The surface covered by this antibody Fv runs across helices, strands and loops of a polymerase nucleotidyl transferase domain-containing protein from Armatimonadota. None of the binders described here has been made or tested: structures and binding effects alike are predictions.

Target: MISLDRATSDSLAELCRKYAVRRLKLFGSAVGEGFDPVRSDLDFLVEFDEPPPGMRLGEQFFGLLEGLQEFFQRPIDLLEEPAIENSRLLRNARAGAVTLYAA

Starting Fv: VH: QVQLQESGPGLVKPSETLSLTCTVSGYSISLERKWNWIRQPFGKGLEWMGYIDYEGSTKFNPSLKNRVTISRDTSKNQFSLKLSSVTAADTAVYYCARDSHYAGFKYWGQGTTVTVSS VL: DIQMTQSPSSLSASVGDRVTITCRASQDIDGILNWYQQKPGKAPKLLIYYASRLESGVPSRFSGSGSGTDYTFTISSLQPEDIATYFCQQALATPATFGGGTKLEIK

Predicted starting complex, target first:
């Protein structure tokens, strides 16, 4: 299971704020007791707020993707949760998904 | 490592239904992903056909609507394509693929050729 | 739907040449454009995403550029193993759409 110390969590939070991330979750085999540290990709699911002023959609998505790659030093596969999902509380939280950041 | 592999008949008669299955290994199709079918007529470009997502919801290329069905069997970790009323124009290599959102498609099956012939 | 117009449809070049392929989108796609290489009998392989970013393991002789509606893919010095068909693809909107492809041959 991937875990973060406090300084690392604060750095991740700064990245997420930069790109207007509302919620960031880690999912897939990187979550839970069976995590394989040699897996090539980490899977993230992101929920965005509106891009910061002057930031385009592509910059928001790929800026976060590249920031996560730099942060974790691994290939990242980033997926977006549709904003039109009105499940604010994530009541249907998936087994094997871990919230790493919430605004 | 994620692997996708297409299977199904290589020859289909005109007006019949083309039916293919993609077997996924190394990754659960119930995880938060979209599972796609993409085809390529010989010597031509690629055409996205549709996907099925982790909740079983589907979306299809409007150019193929009313002919495409995509379904899944989570117990076998498979998803399937049906294309009805085929003609020679449906002769193509058919690929299954996992999406990476705006970064396109990183994981593909090796493709299976389907020929529509009398 | 967003149409992708790719040119040329075929291209013949010598080893060592600089090769350029273009794609035009029917509307602004915000740089959300990917390039694939497809060798005979193989599935497409992602080379470039977000117009200019190299996928892991892709040689640096491959590059991409562009914005808005106009995008360019370049091989700085053509190698024999680069014989393939190349496709662009927009990923901004569903349906995902691909350019018609460029078949690259040696001379």
């Amino acid at each position: 299971m991937i875990s973060l110390d406090r300084a690392t969590s604060d750095s991740l939070a700064e990245l997420c704020r930069k790109y207007a991330v509302r919620r960031l979750k880690l999912f897939g085999s990187a979550v839970g007791e069976g995590f394989d540290p040699v897996r090539s990709d980490l899977d993230f699911l992101v929920e965005f707020d509106e891009p910061p002023p002057g930031m385009r959609l592509g910059e928001q998505f790929f800026g976060l993707l590249e920031g996560l790659q730099e942060f974790f030093q691994r290939p990242i596969d980033l997926l977006e949760e549709p904003a039109i999902e009105n499940s604010r509380l994530l009541r249907n939280a998936r087994a094997g998904a871990v919230t790493l950041y919430a605004a | 490592q994620v692997q996708l592999q297409e299977s199904g008949p290589g020859l289909v008669k005109p007006s019949e239904t083309l039916s293919l299955t993609c077997t996924v290994s190394g990754y659960s199709i119930s995880l938060e992903r979209k599972w796609n079918w993409i085809r390529q007529p010989f010597g031509k470009g690629l055409e996205w056909m549709g996907y099925i997502d982790y909740e079983g919801s589907t979306k299809f290329n409007p150019s193929l609507k009313n002919r495409v069905t995509i379904s899944r069997d989570t117990s076998k970790n498979q998803f399937s394509l049906k294309l009805s009323s085929v003609t020679a124009a449906d002769t193509a290599v058919y690929y299954c693929a996992r999406d990476s959102h705006y970064a396109g498609f990183k994981y593909w099956g090796q493709g299976t050729t389907v020929t529509v012939s009398s | 739907d967003i149409q992708m117009t790719q040119s040329p449809s075929s291209l013949s070049a010598s080893v060592g040449d600089r090769v350029t392929i273009t794609c035009r989108a029917s509307q602004d796609i915000d740089g959300i454009l990917n390039w694939y290489q497809q060798k005979p009998g193989k599935a497409p392989k992602l080379l470039i995403y977000y117009a200019s970013r190299l996928e892991s393991g892709v040689p640096s002789r491959f590059s991409g550029s562009g914005s808005g509606t106009d995008y360019t893919f370049t091989i700085s010095s053509l190698q024999p193993e680069d014989i393939a068909t190349y496709f662009c693809q927009q990923a901004l909107a569903t349906p995902a759409t691909f350019g018609g492809g460029t078949k690259l041959e040696i001379k």

Each chain is numbered sequentially, without antibody numbering conventions. Binder residues are marked heavy or light, and unmarked residues belong to the target. At the start, heavy CDR-H1 lies over strand residues F27, L45 and L79, heavy CDR-H3 reaches F61, F62 and E80, and the light chain follows the stretch from R56 to E66. Each round is compared with the baseline, the best design so far.

Round 1 swaps heavy Y54K, K106Y and Y107T. Heavy Y54 grazes R94, heavy Y107 grazes D41, and heavy K106 has no steady partner. Introducing these swaps greatly decreases predicted affinity. No reliable pose emerges, and such sparse original contacts do not explain the loss.

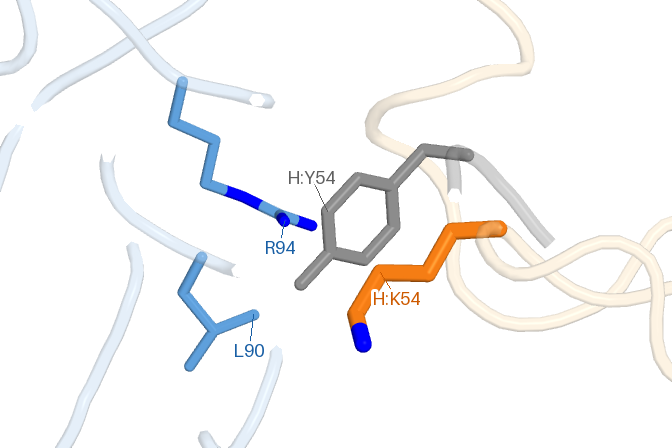
Heavy Y54K near target L90 and R94, with the old side chain gray, the new one orange and target residues blue. Throughout, dashed lines are the polar contacts of just the one model drawn; the description keeps to bonds found in a majority of the models.

Round 2 tries heavy Y27F, heavy Y107F and light L92K. The old residues only brush the target: heavy Y27 at F27 and R39, heavy Y107 at D41, and light L92 at L57. Carrying these swaps, the binder forms a far weaker modelled interaction. Its placement is uncertain, so the cost of two lost hydroxyls cannot be separated from that of an added charge.

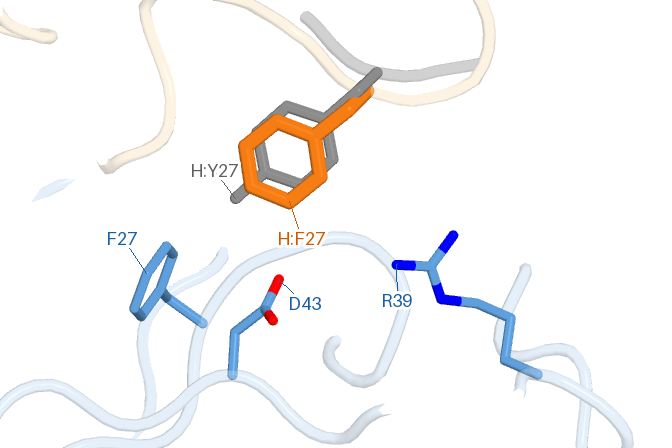
Heavy Y27F, laid onto the baseline pose, with target F27, R39 and D43.

Round 3 combines heavy Y54I, heavy Y102F and light Y50L. Heavy Y54 skims R94, heavy Y102 rests against L57, F61 and F62, and light Y50 covers G58 and F62 while hydrogen-bonding to the E59 backbone. The result is predicted to be a much looser binder. No dependable pose is found, though leucine cannot supply that hydrogen bond or a flat ring, which may contribute.

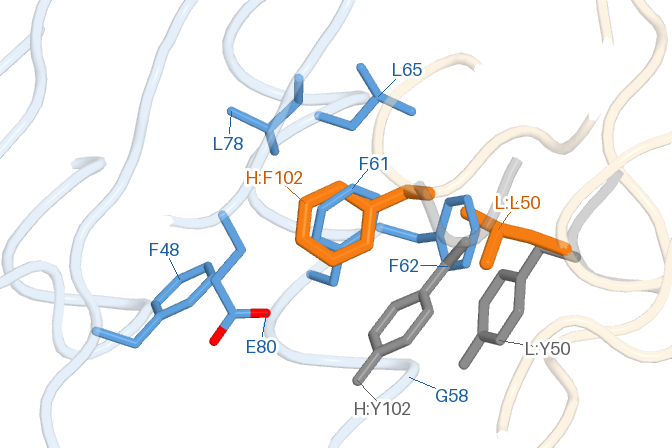
Heavy Y102F and light Y50L, laid onto the baseline pose, around target G58, F61 and F62.

Round 4 pairs heavy R33N with heavy S100Q. Heavy R33 forms a salt bridge with D77 and leans on L79, while heavy S100 makes no lasting contact. Predicted affinity is essentially unchanged, and neither swap is kept. The asparagine retains L79 and the glutamine hydrogen-bonds to D77, perhaps offsetting the lost bridge.

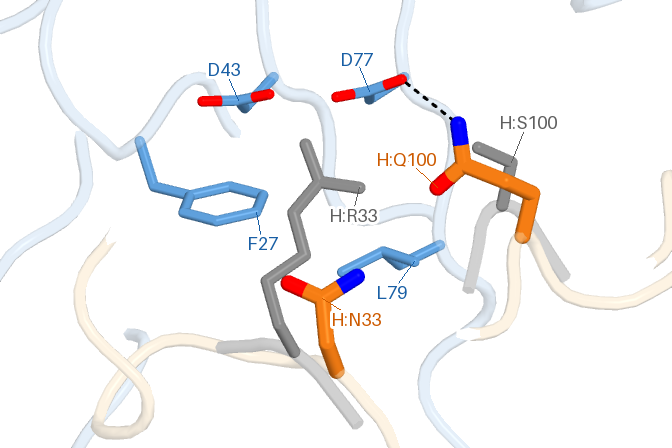
Heavy R33N and S100Q beside target D77 and L79.

Round 5 brings heavy E32V, heavy D99K and light Y50I. Heavy E32 lies against F27, L45 and R94, bridging to R94 but sitting near the like charge of E81. Heavy D99 grazes L79, and light Y50 holds G58, E59 and F62. The computed interaction is far weaker than the baseline's. With no credible pose, the charge changes and the missing ring all remain suspects.

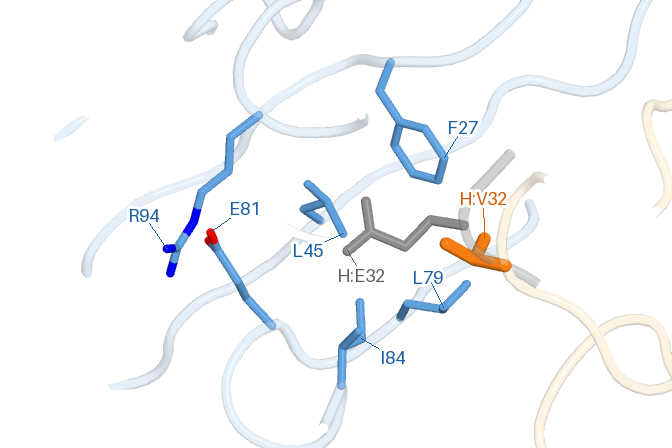
Heavy E32V among target F27, L45, E81 and R94.

Round 6 joins heavy S100Q with heavy Y102R, replacing the unengaged serine and the tyrosine on L57, F61 and F62. Together they yield a tighter predicted binder, which becomes the baseline. The arginine keeps all three hydrophobic partners and adds a salt bridge to E80, while the glutamine just brushes D77, L78 and L79. Arginine plausibly suits this spot because its long stem can cover nonpolar groups while its tip reaches an acid, although it is not tried alone. Elsewhere, heavy D53 and E55 gain bridges to R88, light I32 reaches F62, and light R53 loses its packing against E66.

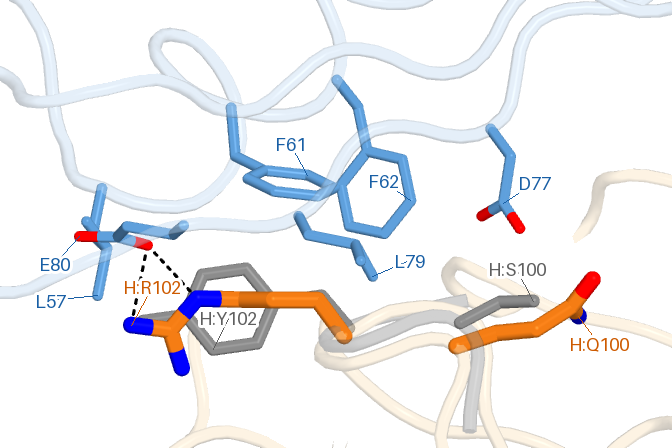
Heavy Y102R and S100Q with target L57, F61, F62, D77 and E80.

Round 7 makes heavy L31N, R33F and E55D. In the new baseline, heavy L31 touches G28, heavy R33 contacts F27 and L79 and bridges to D43 and D77, and heavy E55 bridges to R88 and R91. Predicted affinity falls steeply. The pose is unresolved. A shorter acid may struggle to reach the arginines, but no single swap can be blamed.

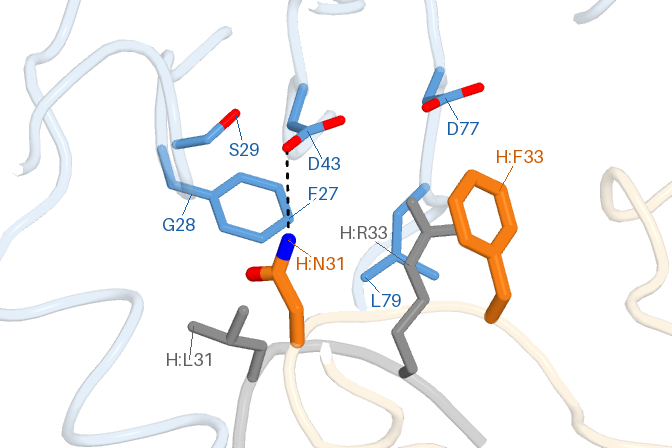
Heavy R33F and L31N near target F27, G28, D43 and D77.

Round 8 tests heavy R33K, heavy R102W and light D30E. The arginines bridge to D43 and D77 and to E80, respectively, and light D30 pairs with R56 and hydrogen-bonds to the G58 backbone. The modelled interaction is much weaker. The lysine keeps only D77, the tryptophan covers L57, G58, F61 and F62 without the E80 bridge, and the glutamate merely rests on R56. The pose shifts and the R88 bridges disappear, suggesting that extra hydrophobic contact cannot repay so many lost charge pairs.

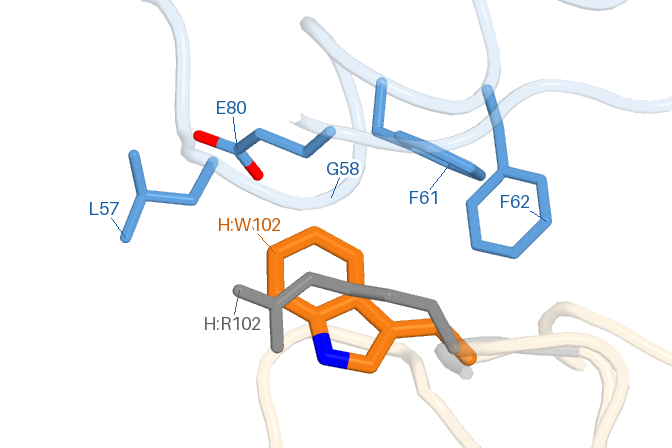
Heavy R102W against target L57, G58, F61, F62 and E80.

Round 9 applies heavy R102E, light I32L and light Y49V. Heavy R102 spans L57, F61, F62 and E80, light I32 sits on L57, G58 and F62, and framework residue light Y49 meets F62. The variant is expected to bind far more loosely. No trustworthy pose results. An acid facing E80 would probably be repelled, and the other swaps may disturb the cover over F62.

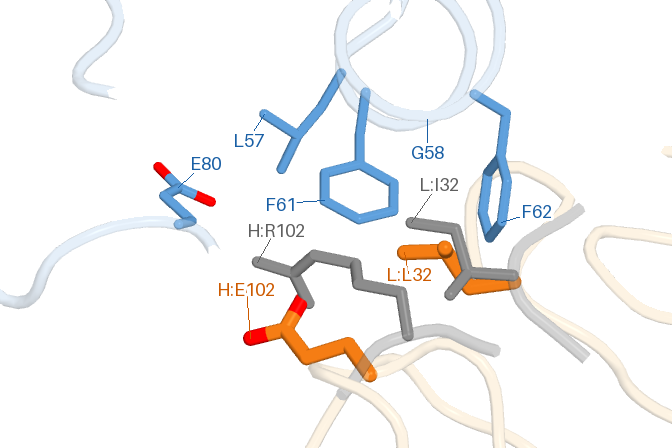
Light I32L and heavy R102E around target L57, G58, F62 and E80.

Round 10 introduces heavy R33V, heavy R98Q and light L92Y. Both arginines bridge to D77, heavy R33 also to D43, and light L92 grazes L57. Predicted affinity decreases. The valine touches only L79, the glutamine skims R39, and heavy H101 loses its hydrogen bond to E80. The tyrosine settles onto L57, apparently too little to make up for withdrawing both charges from D77.

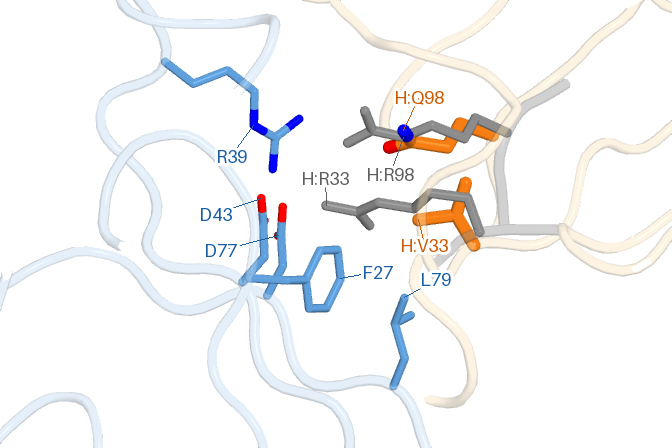
Heavy R33V and R98Q near target R39, D43, D77 and L79.

Round 11 couples heavy R33Y with heavy H101R. The arginine serves D43 and D77, while the histidine lies against F61, L79 and E80 and hydrogen-bonds to E80. The computed interaction weakens sharply. The binder cannot be placed with confidence. Crowding by a long side chain at heavy 101 is one possible cause.

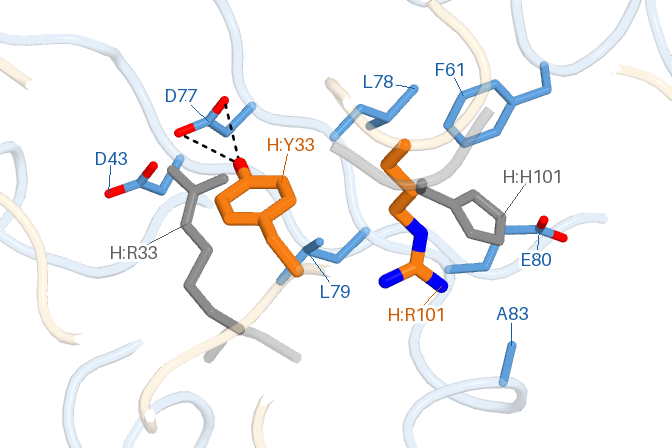
Heavy H101R and R33Y with target D43, F61, D77, L79 and E80.

Round 12 uses heavy R33K, heavy S57D and light Y50F. Heavy R33 adds contact with F27 and L79 to its two bridges, heavy S57 brushes R88, and light Y50 covers G58 and F62. These swaps give a looser predicted binder. The lysine preserves both bridges but leaves F27 and L79, the aspartate pairs with R88, and the phenylalanine keeps the tyrosine's packing. Heavy H101 shifts its hydrogen bond to the E80 backbone. Reduced packing at heavy 33 may contribute, but the contacts offer no full explanation.

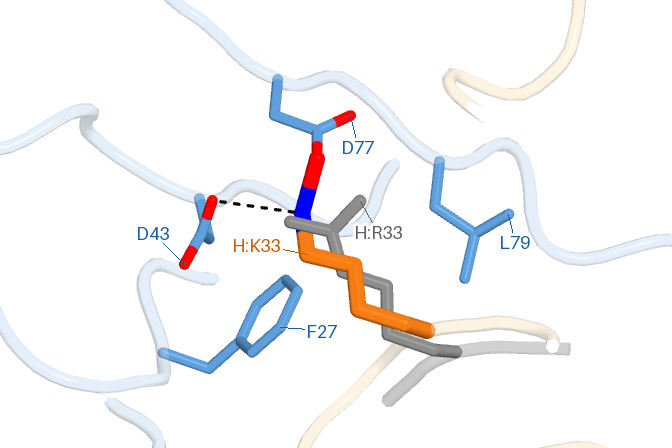
Heavy R33K beside target F27, D43, D77 and L79.

Round 13 makes heavy Q100S, light I32Y and light Y50K. The glutamine lightly touches D77 through L79, and both light residues lie on G58 and F62, the isoleucine also on L57. Predicted affinity drops greatly. No convincing pose is obtained. Added bulk and charge may fit poorly where glycine lets the binder approach the helix closely.

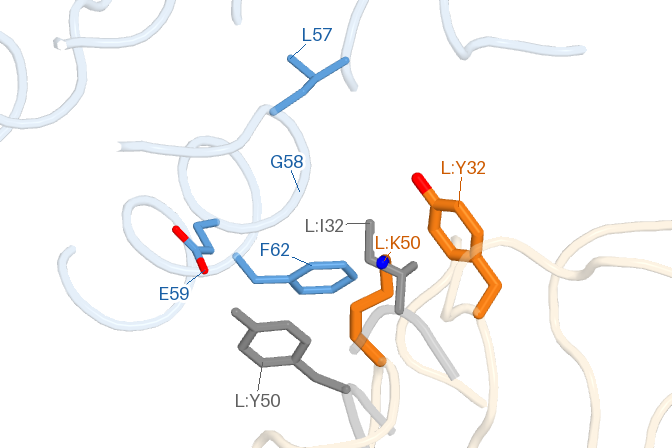
Light I32Y and Y50K over target L57, G58, E59 and F62.

Round 14 tries heavy D53Y, heavy H101D and light Y49R, whose old residues bridge to R88, contact F61, L79 and E80, and meet F62, respectively. The modelled interaction about matches the baseline's, and the baseline stays. The tyrosine rests on P82, the arginine hydrogen-bonds to Q69, and heavy A103 gains contact with F62. The aspartate keeps F61 and L79 and bonds to the E80 backbone despite the nearby like charge. Gains and losses may cancel, and histidine appears dispensable here.

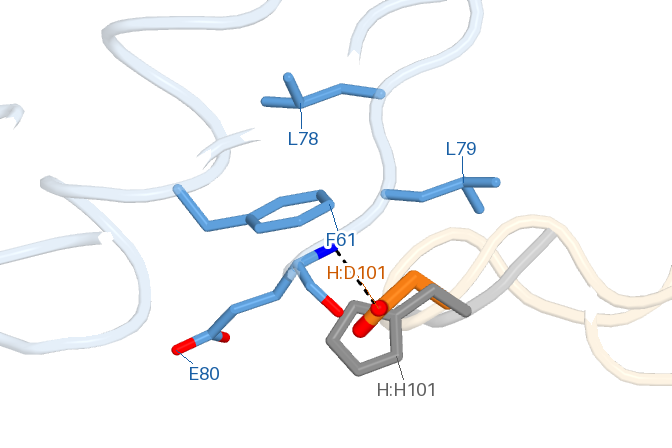
Heavy H101D among target F61, L79 and E80.

Round 15 swaps light Y50H and light R53K, replacing the ring on G58 and F62 and the arginine paired with E66. The result is a much looser binder in the prediction. The lysine keeps the E66 bridge, while the histidine retains F62 but leaves G58. This points tentatively to the smaller, more polar ring, though one lost contact hardly explains so large a drop.

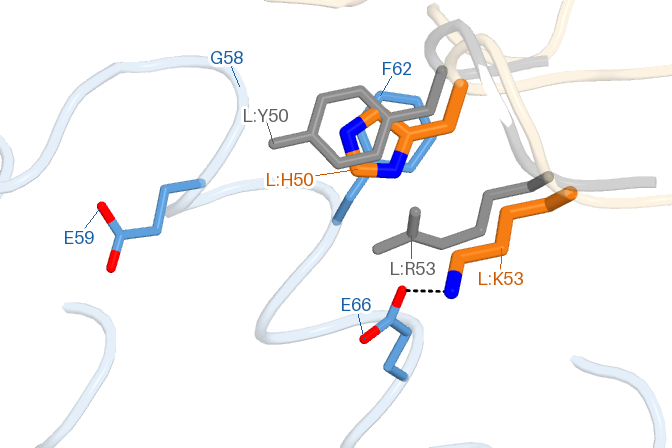
Light Y50H and R53K with target G58, F62 and E66.

Round 16 combines heavy E32Q, E55L and R102G. Heavy E32 lies on F27 and L45, heavy E55 pairs with R88 and R91, and heavy R102 links the L57, F61 and F62 patch to E80. Expected affinity decreases greatly. There is no reliable pose, but losing the bridges at two sites, along with the arginine's packing, is a plausible cause.

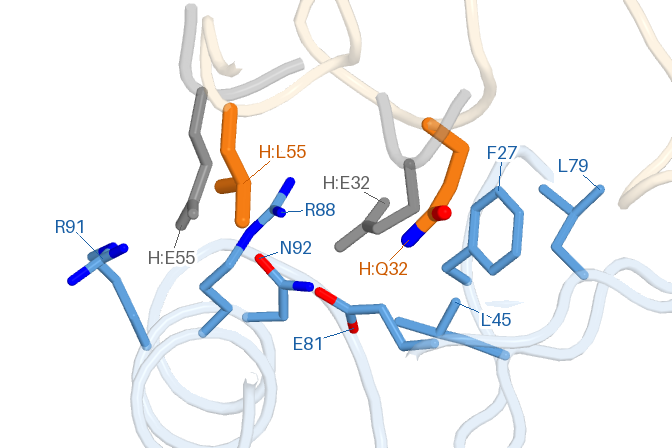
Heavy E32Q and E55L, laid onto the baseline pose, near target F27, L45, R88 and R91.

Round 17 brings heavy E32L, R33F and H101S. The glutamate sits on F27 and L45, the arginine bridges to D43 and D77, and the histidine contacts F61, L79 and E80. Carrying these swaps, the binder forms a stronger predicted interaction and becomes the baseline. The leucine covers F27, D43, L45 and L79, the phenylalanine lies on D43, D77 and L79, and the serine keeps F61 and L79 while bonding to the E80 backbone. Heavy Y27 gains contact with D43, and heavy L31 with F27 and R94. Better nonpolar cover of the strands probably outweighs the lost bridges. Heavy R33F also appears in the unsuccessful round 7, so the credit belongs to the combination.

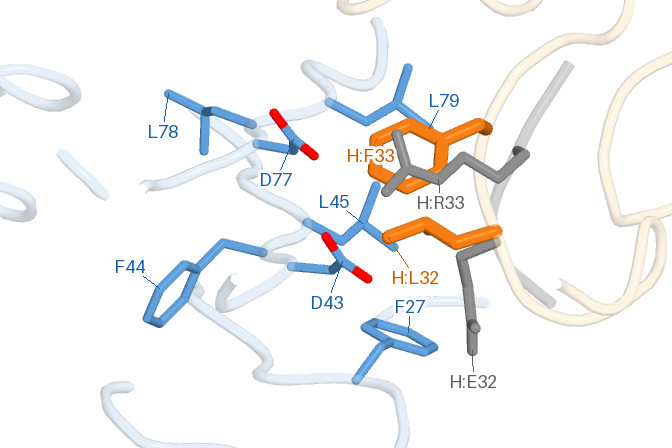
Heavy E32L and R33F over target F27, D43, L45, D77 and L79.

The best design overall carries heavy E32L, R33F, S100Q, H101S and Y102R. It is predicted to bind far better than the start, with moderate confidence in the modelled interface.

Final Fv: VH: QVQLQESGPGLVKPSETLSLTCTVSGYSISLLFKWNWIRQPFGKGLEWMGYIDYEGSTKFNPSLKNRVTISRDTSKNQFSLKLSSVTAADTAVYYCARDQSRAGFKYWGQGTTVTVSS VL: DIQMTQSPSSLSASVGDRVTITCRASQDIDGILNWYQQKPGKAPKLLIYYASRLESGVPSRFSGSGSGTDYTFTISSLQPEDIATYFCQQALATPATFGGGTKLEIK

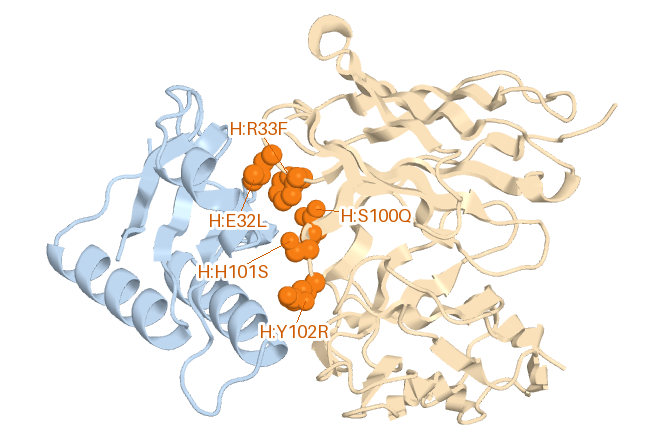
The final complex, with the target pale blue, the binder pale orange and side chains that differ from the start as orange spheres.

The predictions favor a binder that covers two hydrophobic patches and pairs with the charges around them. On the strands, F27, L45 and L79 are best served by leucine at heavy 32 together with phenylalanine at heavy 33, while heavy R98, Q100 and K106 attend to D77. At F61, F62 and E80, the favored arrangement is a compact hydrogen-bonding residue at heavy 101 beside arginine at heavy 102. Around the rim, acids at heavy 55 and light 28 and 30 meet R88 and R56, and light R53 meets E66. Light I32 and Y50 fit closely over G58.

The predictions disfavor stripping D77 of its positive partners, removing the charge that faces E80, and replacing light Y50, since every variant that does so fares worse. Seemingly conservative swaps, such as arginine to lysine or aspartate to glutamate, also warrant caution. Because the swaps always come in groups, these preferences are firmer for combinations than for any single residue.